Mutating a minibinder against a Sphingomonas RelE/ParE family toxin

The target, a type II toxin-antitoxin system toxin: MPSLRTCCAKSSRRYPASMAELRLSGAARRDLREIRREGVRLHGDAASEAYLLGLDRLFALLRQQPFAGQARAEFRQSMRSLSHRPHRILYHVEGNTVIIDRILHQARDVGRALREDQ

The starting 72-residue binder: DFFDELQKATKPFDVEFKIKGKTITIDFTDKINEDDATEVKLEVFELLQKRGGKEVFLRQKDGSVVRLVNRN

Co-folded model of the target and the binder:
């Protein structure tokens, strides 16, 4: 039953959208598919789903607190990160939109991965 | 209650709490790694939503501060 309107409980009232929109880049969507595939292969469906639910909890955090992540200007201006071990969510904020740029294994070189998308 | 759950969420870490009105500041007295910091941010965020707290500042030893607010 959840929808944008049910967040407010009352059908006649919509609070202003205080939450940011969250979007995954094409590269981040590919990262997520690979994380799911590998998780199922290595740990089974249940473990993979639990791991992905952990990512969803972090996305919910970011929608309400876009700047909760650690600033990562060394990778790109305005880039931020949150950890979801063994991966890192790399994202930036544009207006009221959180854009998930990549979800990379912590062992990966972030600078190289971001240049590969260019 | 909200404060008891905050203490529970931060129990693995050495922290100091400062309470001023409806604002709680949690100061980490030792360095914590990014994994632990992210988990605490998430747990505190979810407690704010669940228990109706107003705002919490998480201050790490390196001086970084994250403001977590209940927007509901």
């Amino acid at each position: 039953m959840p929808s944008l309107r049910t967040c407010c409980a009352k059908s006649s009232r919509r609070y202003p959208a205080s939450m940011a929109e969250l979007r995954l880049s094409g590269a981040a969507r590919r990262d997520l598919r690979e994380i799911r595939r590998e998780g199922v292969r290595l740990h089974g469906d249940a473990a993979s789903e639990a791991y992905l639910l952990g990512l969803d909890r972090l996305f919910a955090l970011l929608r309400q607190q876009p700047f909760a992540g650690q600033a990562r200007a060394e990778f790109r201006q305005s880039m931020r990160s949150l950890s979801h071990r063994p991966h890192r969510i790399l994202y930036h904020v544009e207006g009221n939109t959180v854009i998930i740029d990549r979800i990379l294994h912590q062992a990966r070189d972030v600078g190289r991965a971001l240049r590969e998308d260019q | 209650d909200f404060f008891d759950e905050l203490q529970k969420a931060t129990k693995p870490f050495d922290v100091e709490f400062k309470i001023k009105g409806k604002t709680i500041t949690i100061d980490f007295t030792d360095k914590i790694n990014e994994d632990d910091a992210t988990e605490v941010k998430l747990e505190v965020f979810e407690l704010l939503q669940k228990r109706g707290g107003k705002e919490v500042f998480l201050r790490q030893k390196d001086g970084s501060v994250v403001r977590l607010v209940n927007r509901n």

The binder lays its second helix across a mixed surface. Target Leu58, Leu61 and Leu82 supply nonpolar patches, with target Arg57, Gln64, Ser81, Ser83 and Arg85 around them. The binder's fourth strand runs beside the target loop containing Gln65 and Ala68. All structures and changes in binding here come from computation, not experiment.

Each design is made from, and compared with, the best so far, called the working design. Residues belong to the binder unless marked as the target's.

1. T38N changes a helix threonine that rests against target Leu58, Leu82 and Ser83 and hydrogen bonds to that serine's backbone. Predicted binding is much weaker, and the starting sequence stays. No reliable complex emerges. Threonine's pairing of a methyl and a hydroxyl probably suits this partly nonpolar spot better than an amide.

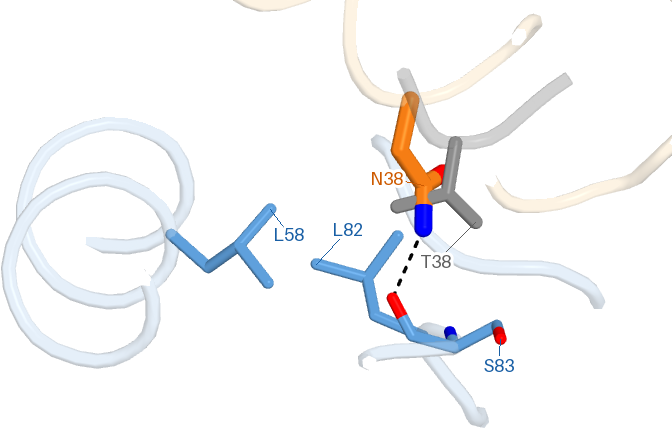
T38N near target Leu58, Leu82 and Ser83, with the old side chain gray, the new one orange and target residues blue. Each close-up shows one of several predicted models, with close polar atoms joined by dashes; the text follows the consensus of the predictions, so the two can differ.

2. I24V+L68Y alters Ile24, which has no steady target contact, and Leu68 on the fourth strand, which grazes target Leu61 and Gln65. Predicted affinity decreases, so both are dropped. Tyr68 meets those residues more fully, but the binder shifts and Thr38 trades packing against target Ser83 for a hydrogen bond. The added contacts do not explain the decline.

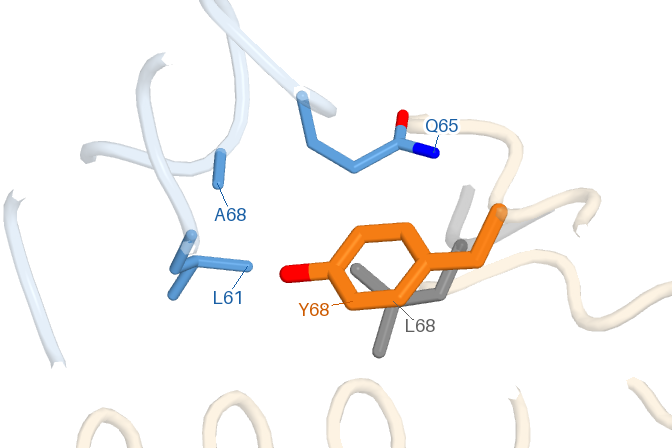
L68Y with target Leu61, Gln65 and Ala68.

3. R67Q+L68F replaces neighboring strand residues that only brush target Gln65 and, for Leu68, target Leu61. The pair is computed to be favorable and enters the working design. In a shifted pose, Gln67 makes a backbone hydrogen bond to target Gln65 while Phe68 lies against it. The strand may sit more snugly, though neither mutation can be credited alone.

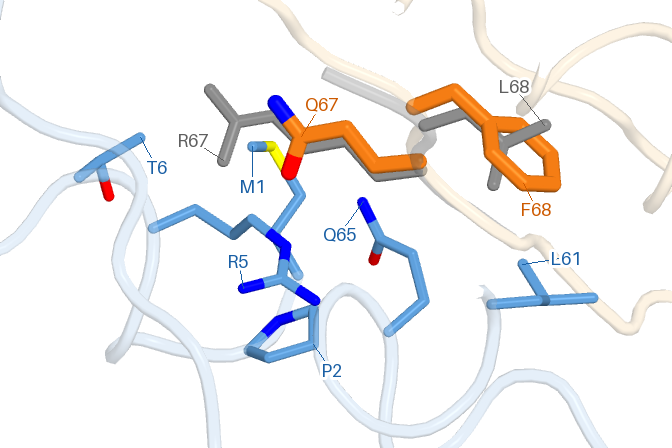
R67Q+L68F with target residues including Leu61 and Gln65.

4. K41A+E46R+F68Y changes the helix residues Lys41, hydrogen bonded to the backbone of target Ala68, and Glu46, salt bridged to target Arg57, along with the ring beside target Gln65. The set is expected to hurt greatly and is discarded. Without a dependable pose the cause is uncertain, but Arg46 would bring a positive charge toward target Arg57.

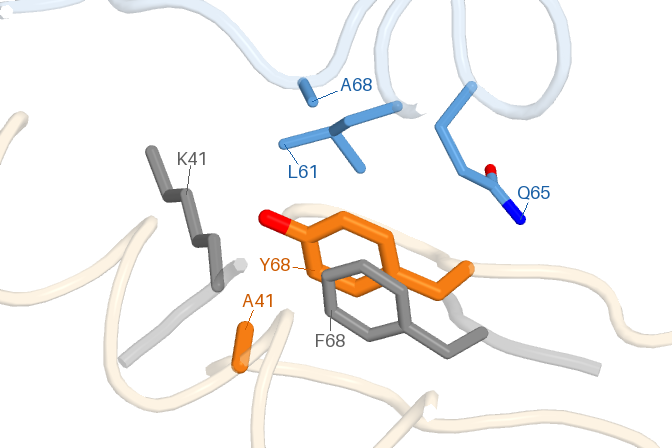
K41A and F68Y near target Leu61, Gln65 and Ala68.

5. E34D+Q60L+V66L shortens a helix glutamate that pairs with target Arg72 and Arg88 and contacts target Ser81 and Ser83. Gln60, on the third strand, has no steady partner, and Val66 touches target Ala68. Predicted binding is stronger, and all three carry forward. The binder shifts, Asp34 hydrogen bonds to target Gln70 instead, Leu66 stays against target Ala68, and Leu60 still lacks a partner. With the salt bridges gone, the contacts offer no clear explanation.

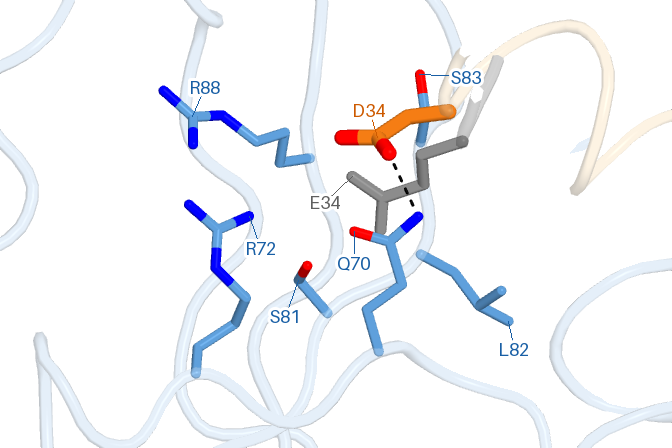
E34D with target Gln70, Arg72, Ser81, Ser83 and Arg88.

6. D35A+L42Y+L66G+R71F involves Asp35, which meets target Ser83 and Arg85, and Leu42, which sits against target Arg57, Leu58 and Leu61. Leu66 touches target Ala68, while the loop residue Arg71 currently has no steady contact. Predicted affinity decreases sharply, and none is kept. The complex cannot be modelled with confidence. Lost hydrogen bonding at 35, crowding at 42 or a flexible glycine in the strand could each contribute.

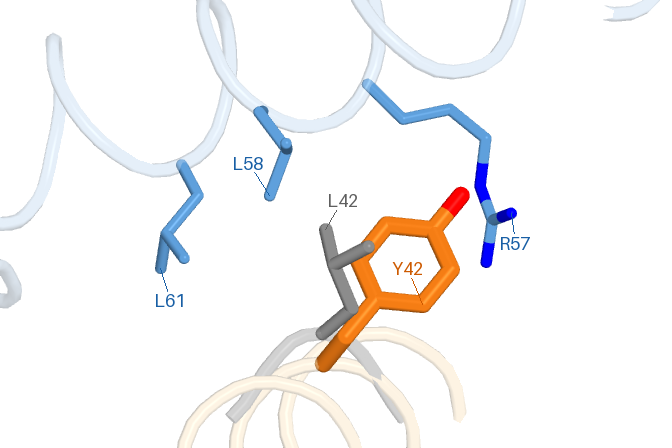
L42Y among target Arg57, Leu58 and Leu61.

7. E46M replaces the glutamate that forms a salt bridge with target Arg57. This is computed to be unfavorable, so Glu46 stays. Methionine still lies against the arginine, but the pose moves, separating Asp34 from target Gln70 and Leu42 from target Leu61. Nonpolar contact seems a poor substitute for the charge pair.

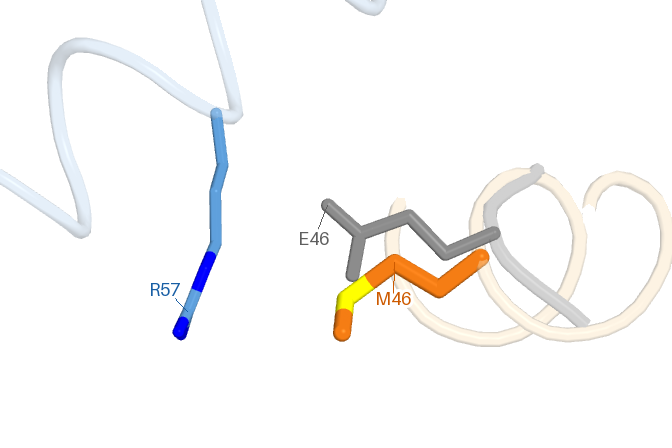
E46M beside target Arg57.

8. D34E+D35Q+L42V+F68P changes Asp34 at target Gln70, Asp35 at target Ser83 and Arg85, Leu42 on the leucine patch, and Phe68 at target Leu61 and Gln65. Predicted binding is far weaker, leaving the working design unchanged. No trustworthy pose results. Valine may underfill the patch, and proline, lacking a backbone NH, may disturb the strand.

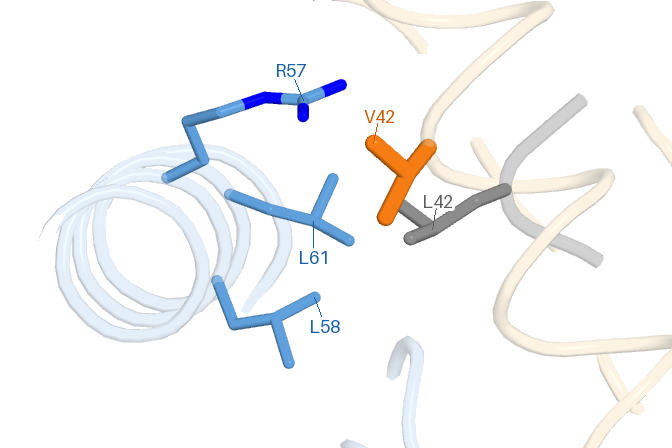
L42V with target Arg57, Leu58 and Leu61.

9. D35Y+N70M exchanges the aspartate that hydrogen bonds to target Ser83 beside target Arg85, plus a strand asparagine with no steady partner. The combination is computed to be strongly unfavorable and is set aside. The binder's placement becomes uncertain. Asp35 is the likelier source, since a bulky neutral ring replaces a small acid next to an arginine.

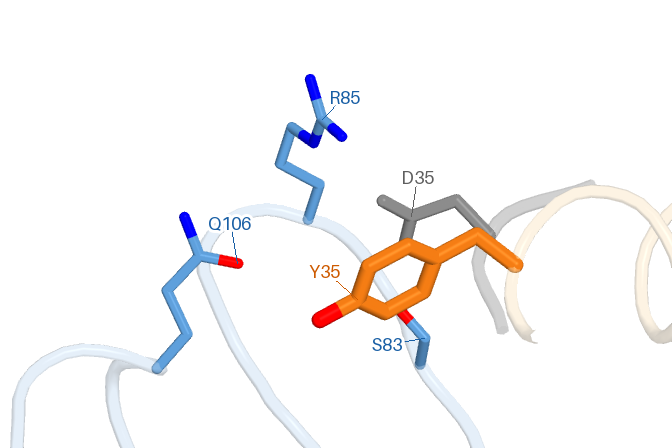
D35Y near target Ser83, Arg85 and Gln106.

10. Q67H changes the strand residue that makes a backbone hydrogen bond to target Gln65. Predicted affinity decreases, and Gln67 remains. Histidine keeps that bond, but the binder moves and Asp34 loses its link to target Gln70. The side chain may matter indirectly, through how the whole binder sits.

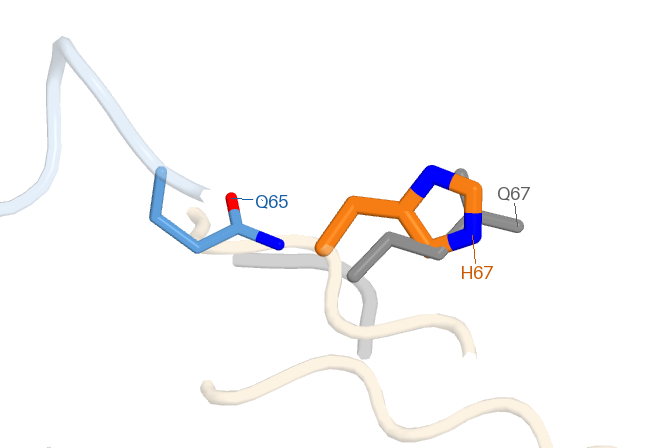
Q67H next to target Gln65.

11. F45M replaces a helix ring that lies against target Ala60, Leu61 and Gln64. The mutation is expected to hurt substantially and is not kept. No reliable complex is found. Flexible methionine probably fails to match the ring's fit while offering little hydrogen bonding to the nearby glutamine.

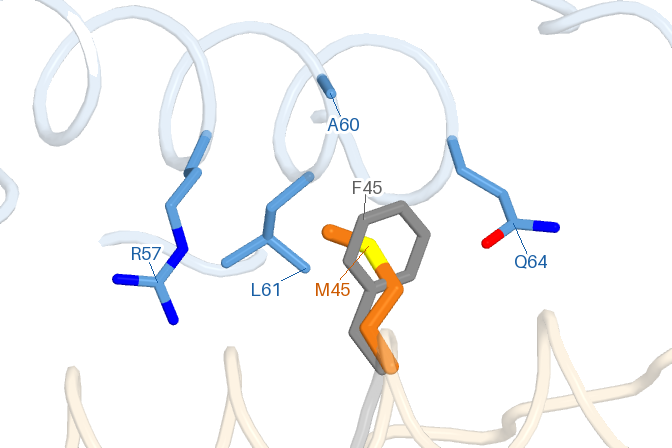
F45M with target Arg57, Ala60, Leu61 and Gln64.

12. K41A, now alone, removes the lysine that hydrogen bonds to the backbone of target Ala68. Predicted binding is much stronger, and this becomes the working design. Ala41 only skims target Leu61 and Ala68, but the binder resettles: Ala37 and Leu60 reach target Gln70, and Thr38 regains contact with target Leu82. The long, charged lysine may have obstructed a closer fit. Design 4 therefore probably suffered from its other mutations.

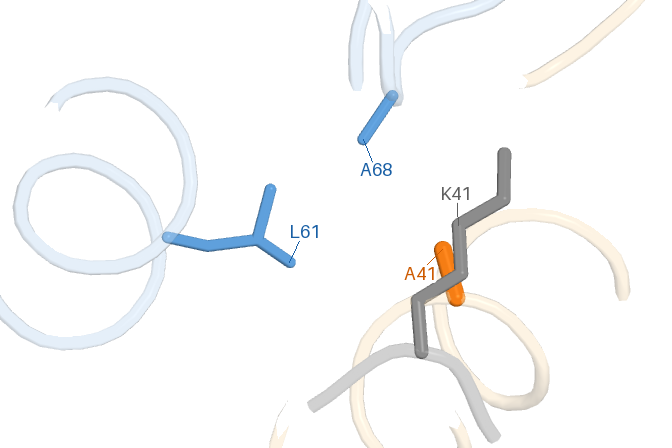
K41A near target Leu61 and Ala68.

13. D34E+L42I+L60A+N72H alters Asp34, now bonded to target Gln70 and Arg72, and Leu42, against target Leu58 and Leu61. Leu60 touches target Gln70, and the terminal Asn72 grazes target Ser18. Predicted affinity decreases steeply, so all four are dropped. The model gives no dependable pose. Isoleucine's branching near the backbone may fit poorly at 42, and alanine may fall short at 60.

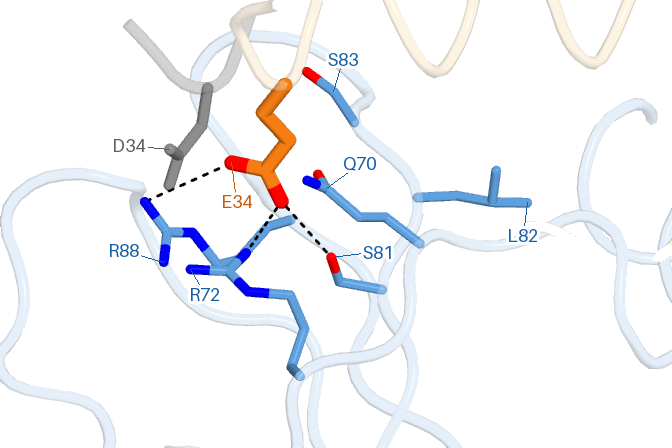
D34E with target Gln70, Arg72, Ser81, Ser83 and Arg88.

14. T38S+L42I+E46R+L66F changes Thr38 and Leu42 on the target's leucines, Glu46 at target Arg57, and Leu66 along target Ala68, Gly69 and Gln70. The result is computed to be highly unfavorable, and the working design stands. With no confident placement, blame cannot be assigned. Serine lacks threonine's methyl, Arg46 would face a like charge, and phenylalanine may crowd the loop.

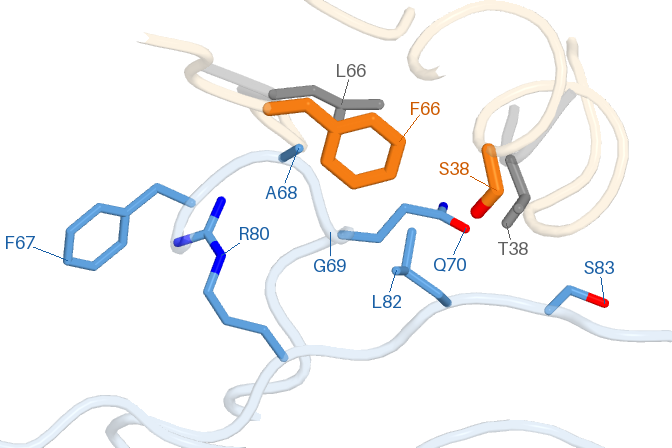
T38S and L66F near target Ala68, Gly69, Gln70, Leu82 and Ser83.

15. I19V+V69E+R71L alters Ile19, which has no steady target contact, and Val69, which makes a backbone hydrogen bond to target Gln65. Arg71 now hydrogen bonds to target Ser18 and Asn96 and lies against target Gln64 and Pro66. Predicted binding is far weaker, and the set is discarded. The pose is unresolved. Leucine cannot supply arginine's hydrogen bonds, and glutamate may suit the strand less well than valine.

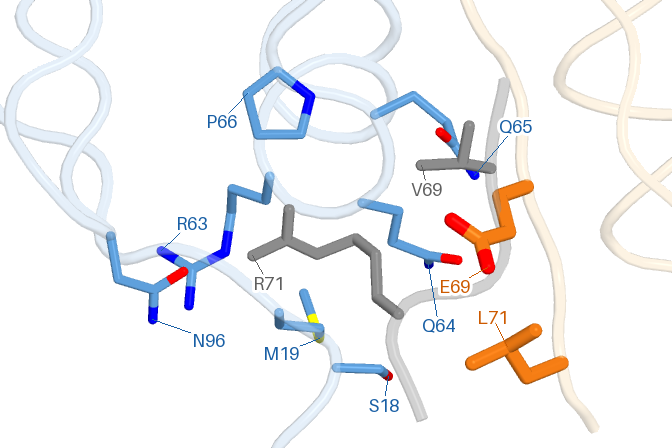
V69E and R71L with target Ser18, Gln64, Gln65, Pro66 and Asn96.

16. F45N+L66A+V69E+R71K replaces the ring at target Ala60, Leu61 and Gln64, the leucine along target Ala68 to Gln70, and again Val69 and Arg71. Together these are expected to hurt badly, so none carries forward. Asn45 hydrogen bonds to target Gln64 and Gln65, and Glu69 keeps the backbone bond. However, Ala66 reaches only target Ala68, and Lys71 has no steady partner. Those losses may outweigh the new bonds.

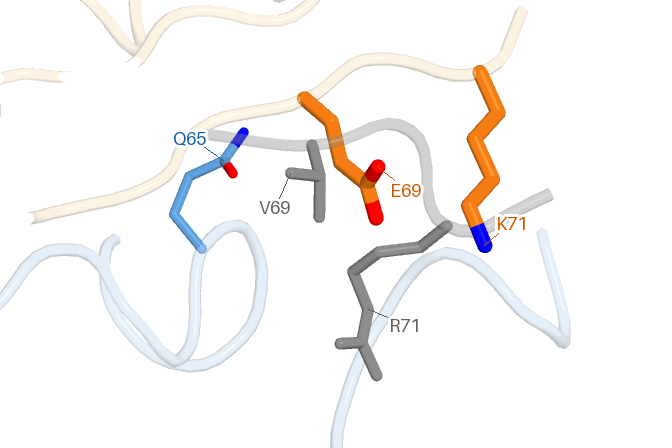
V69E and R71K near target Gln65.

17. D35E+A41K+F68L+R71D lengthens the acid at target Ser83 and Arg85 and restores lysine where alanine skims target Leu61 and Ala68. It also replaces Phe68, against target Gln65 and Ala68, and Arg71, bonded to target Ser18 and Asn96. Predicted affinity decreases greatly, and the working design is retained. Glu35 keeps the salt bridge but loses the serine, Leu68 loses target Ala68, and Asp71 finds no steady partner. Lys41 regains its hydrogen bond while Ala37 and Leu60 leave target Gln70, consistent with lysine obstructing the fit.

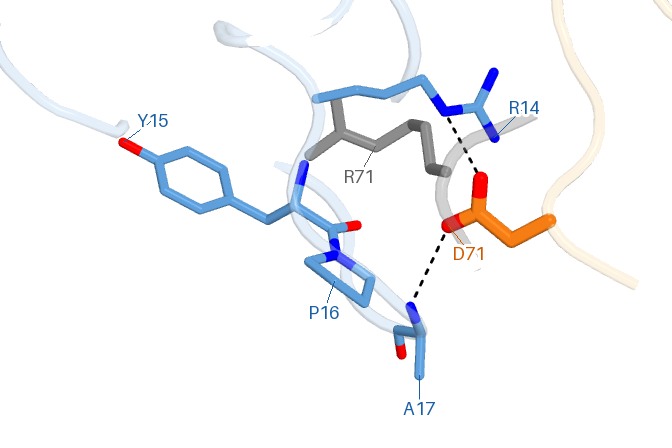
R71D near target Arg14, Tyr15, Pro16 and Ala17.

18. D14K+D34N+F45N+G52P changes loop residues 14 and 52, neither steadily touching the target, along with Asp34 at target Gln70 and Arg72 and Phe45 at target Ala60, Leu61 and Gln64. Predicted binding is stronger, and all four are kept. Asn34 gives up the salt bridge but hydrogen bonds to target Gln70 and Ser81 and nestles against target Leu82 and Ser83. Asn45 bonds to target Gln64 and Gln65, and Asp62 gains a bond to target Gln70. The amides, which both donate and accept hydrogen bonds, plausibly help, although no mutation is isolated.

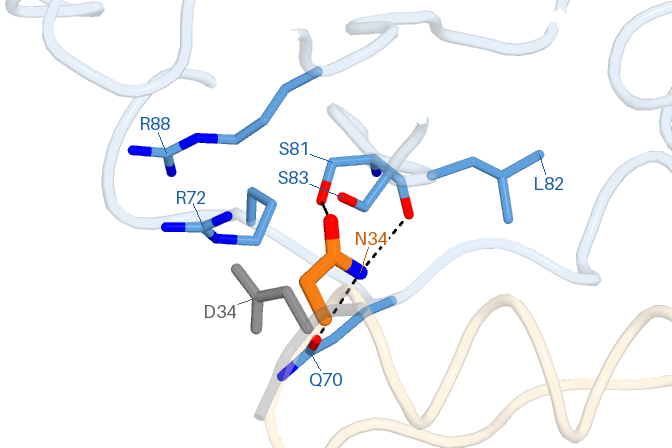
D34N with target Gln70, Arg72, Ser81, Leu82 and Ser83.

Design 18 is the best overall, with a confidently modelled interface and much stronger predicted binding than the start. Its sequence: DFFDELQKATKPFKVEFKIKGKTITIDFTDKINNDDATEVALEVNELLQKRPGKEVFLRLKDGSVLQFVNRN

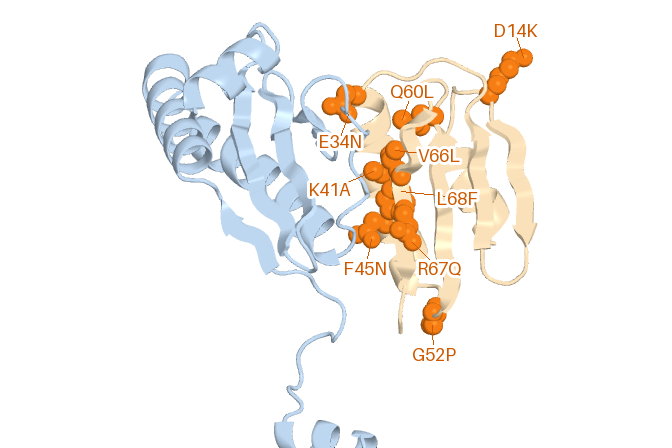
The final complex, with the target pale blue, the binder pale orange and side chains that differ from the start as orange spheres.

The predictions favor a helix with compact side chains matched to a partly polar surface. Thr38 and Leu42 cover the target's leucines, Asp35 engages target Ser83 and Arg85, and a small residue at 41 appears to let the binder settle. Asparagines at 34 and 45 suit the target's serines and glutamines, though they were only tested alongside other mutations. Glutamate is preferred to methionine at 46, even though its salt bridge is not evident in the final model.

Beside the helix, the predictions favor a fourth strand that makes backbone hydrogen bonds through Val65, Gln67 and Val69 to target Arg80, Phe67 and Gln65. Nonpolar Leu66 and Phe68 lie along the same target loop, and Leu60 and Asp62 meet target Gln70.

The clearest things to avoid are asparagine at 38, lysine at 41, methionine at 45 or 46, and histidine at 67. Replacing Asp35, Leu42, Val69 or Arg71, or placing arginine at 46 or tyrosine at 68, also accompanies weaker predicted binding, but only in combinations, so those cautions are less certain.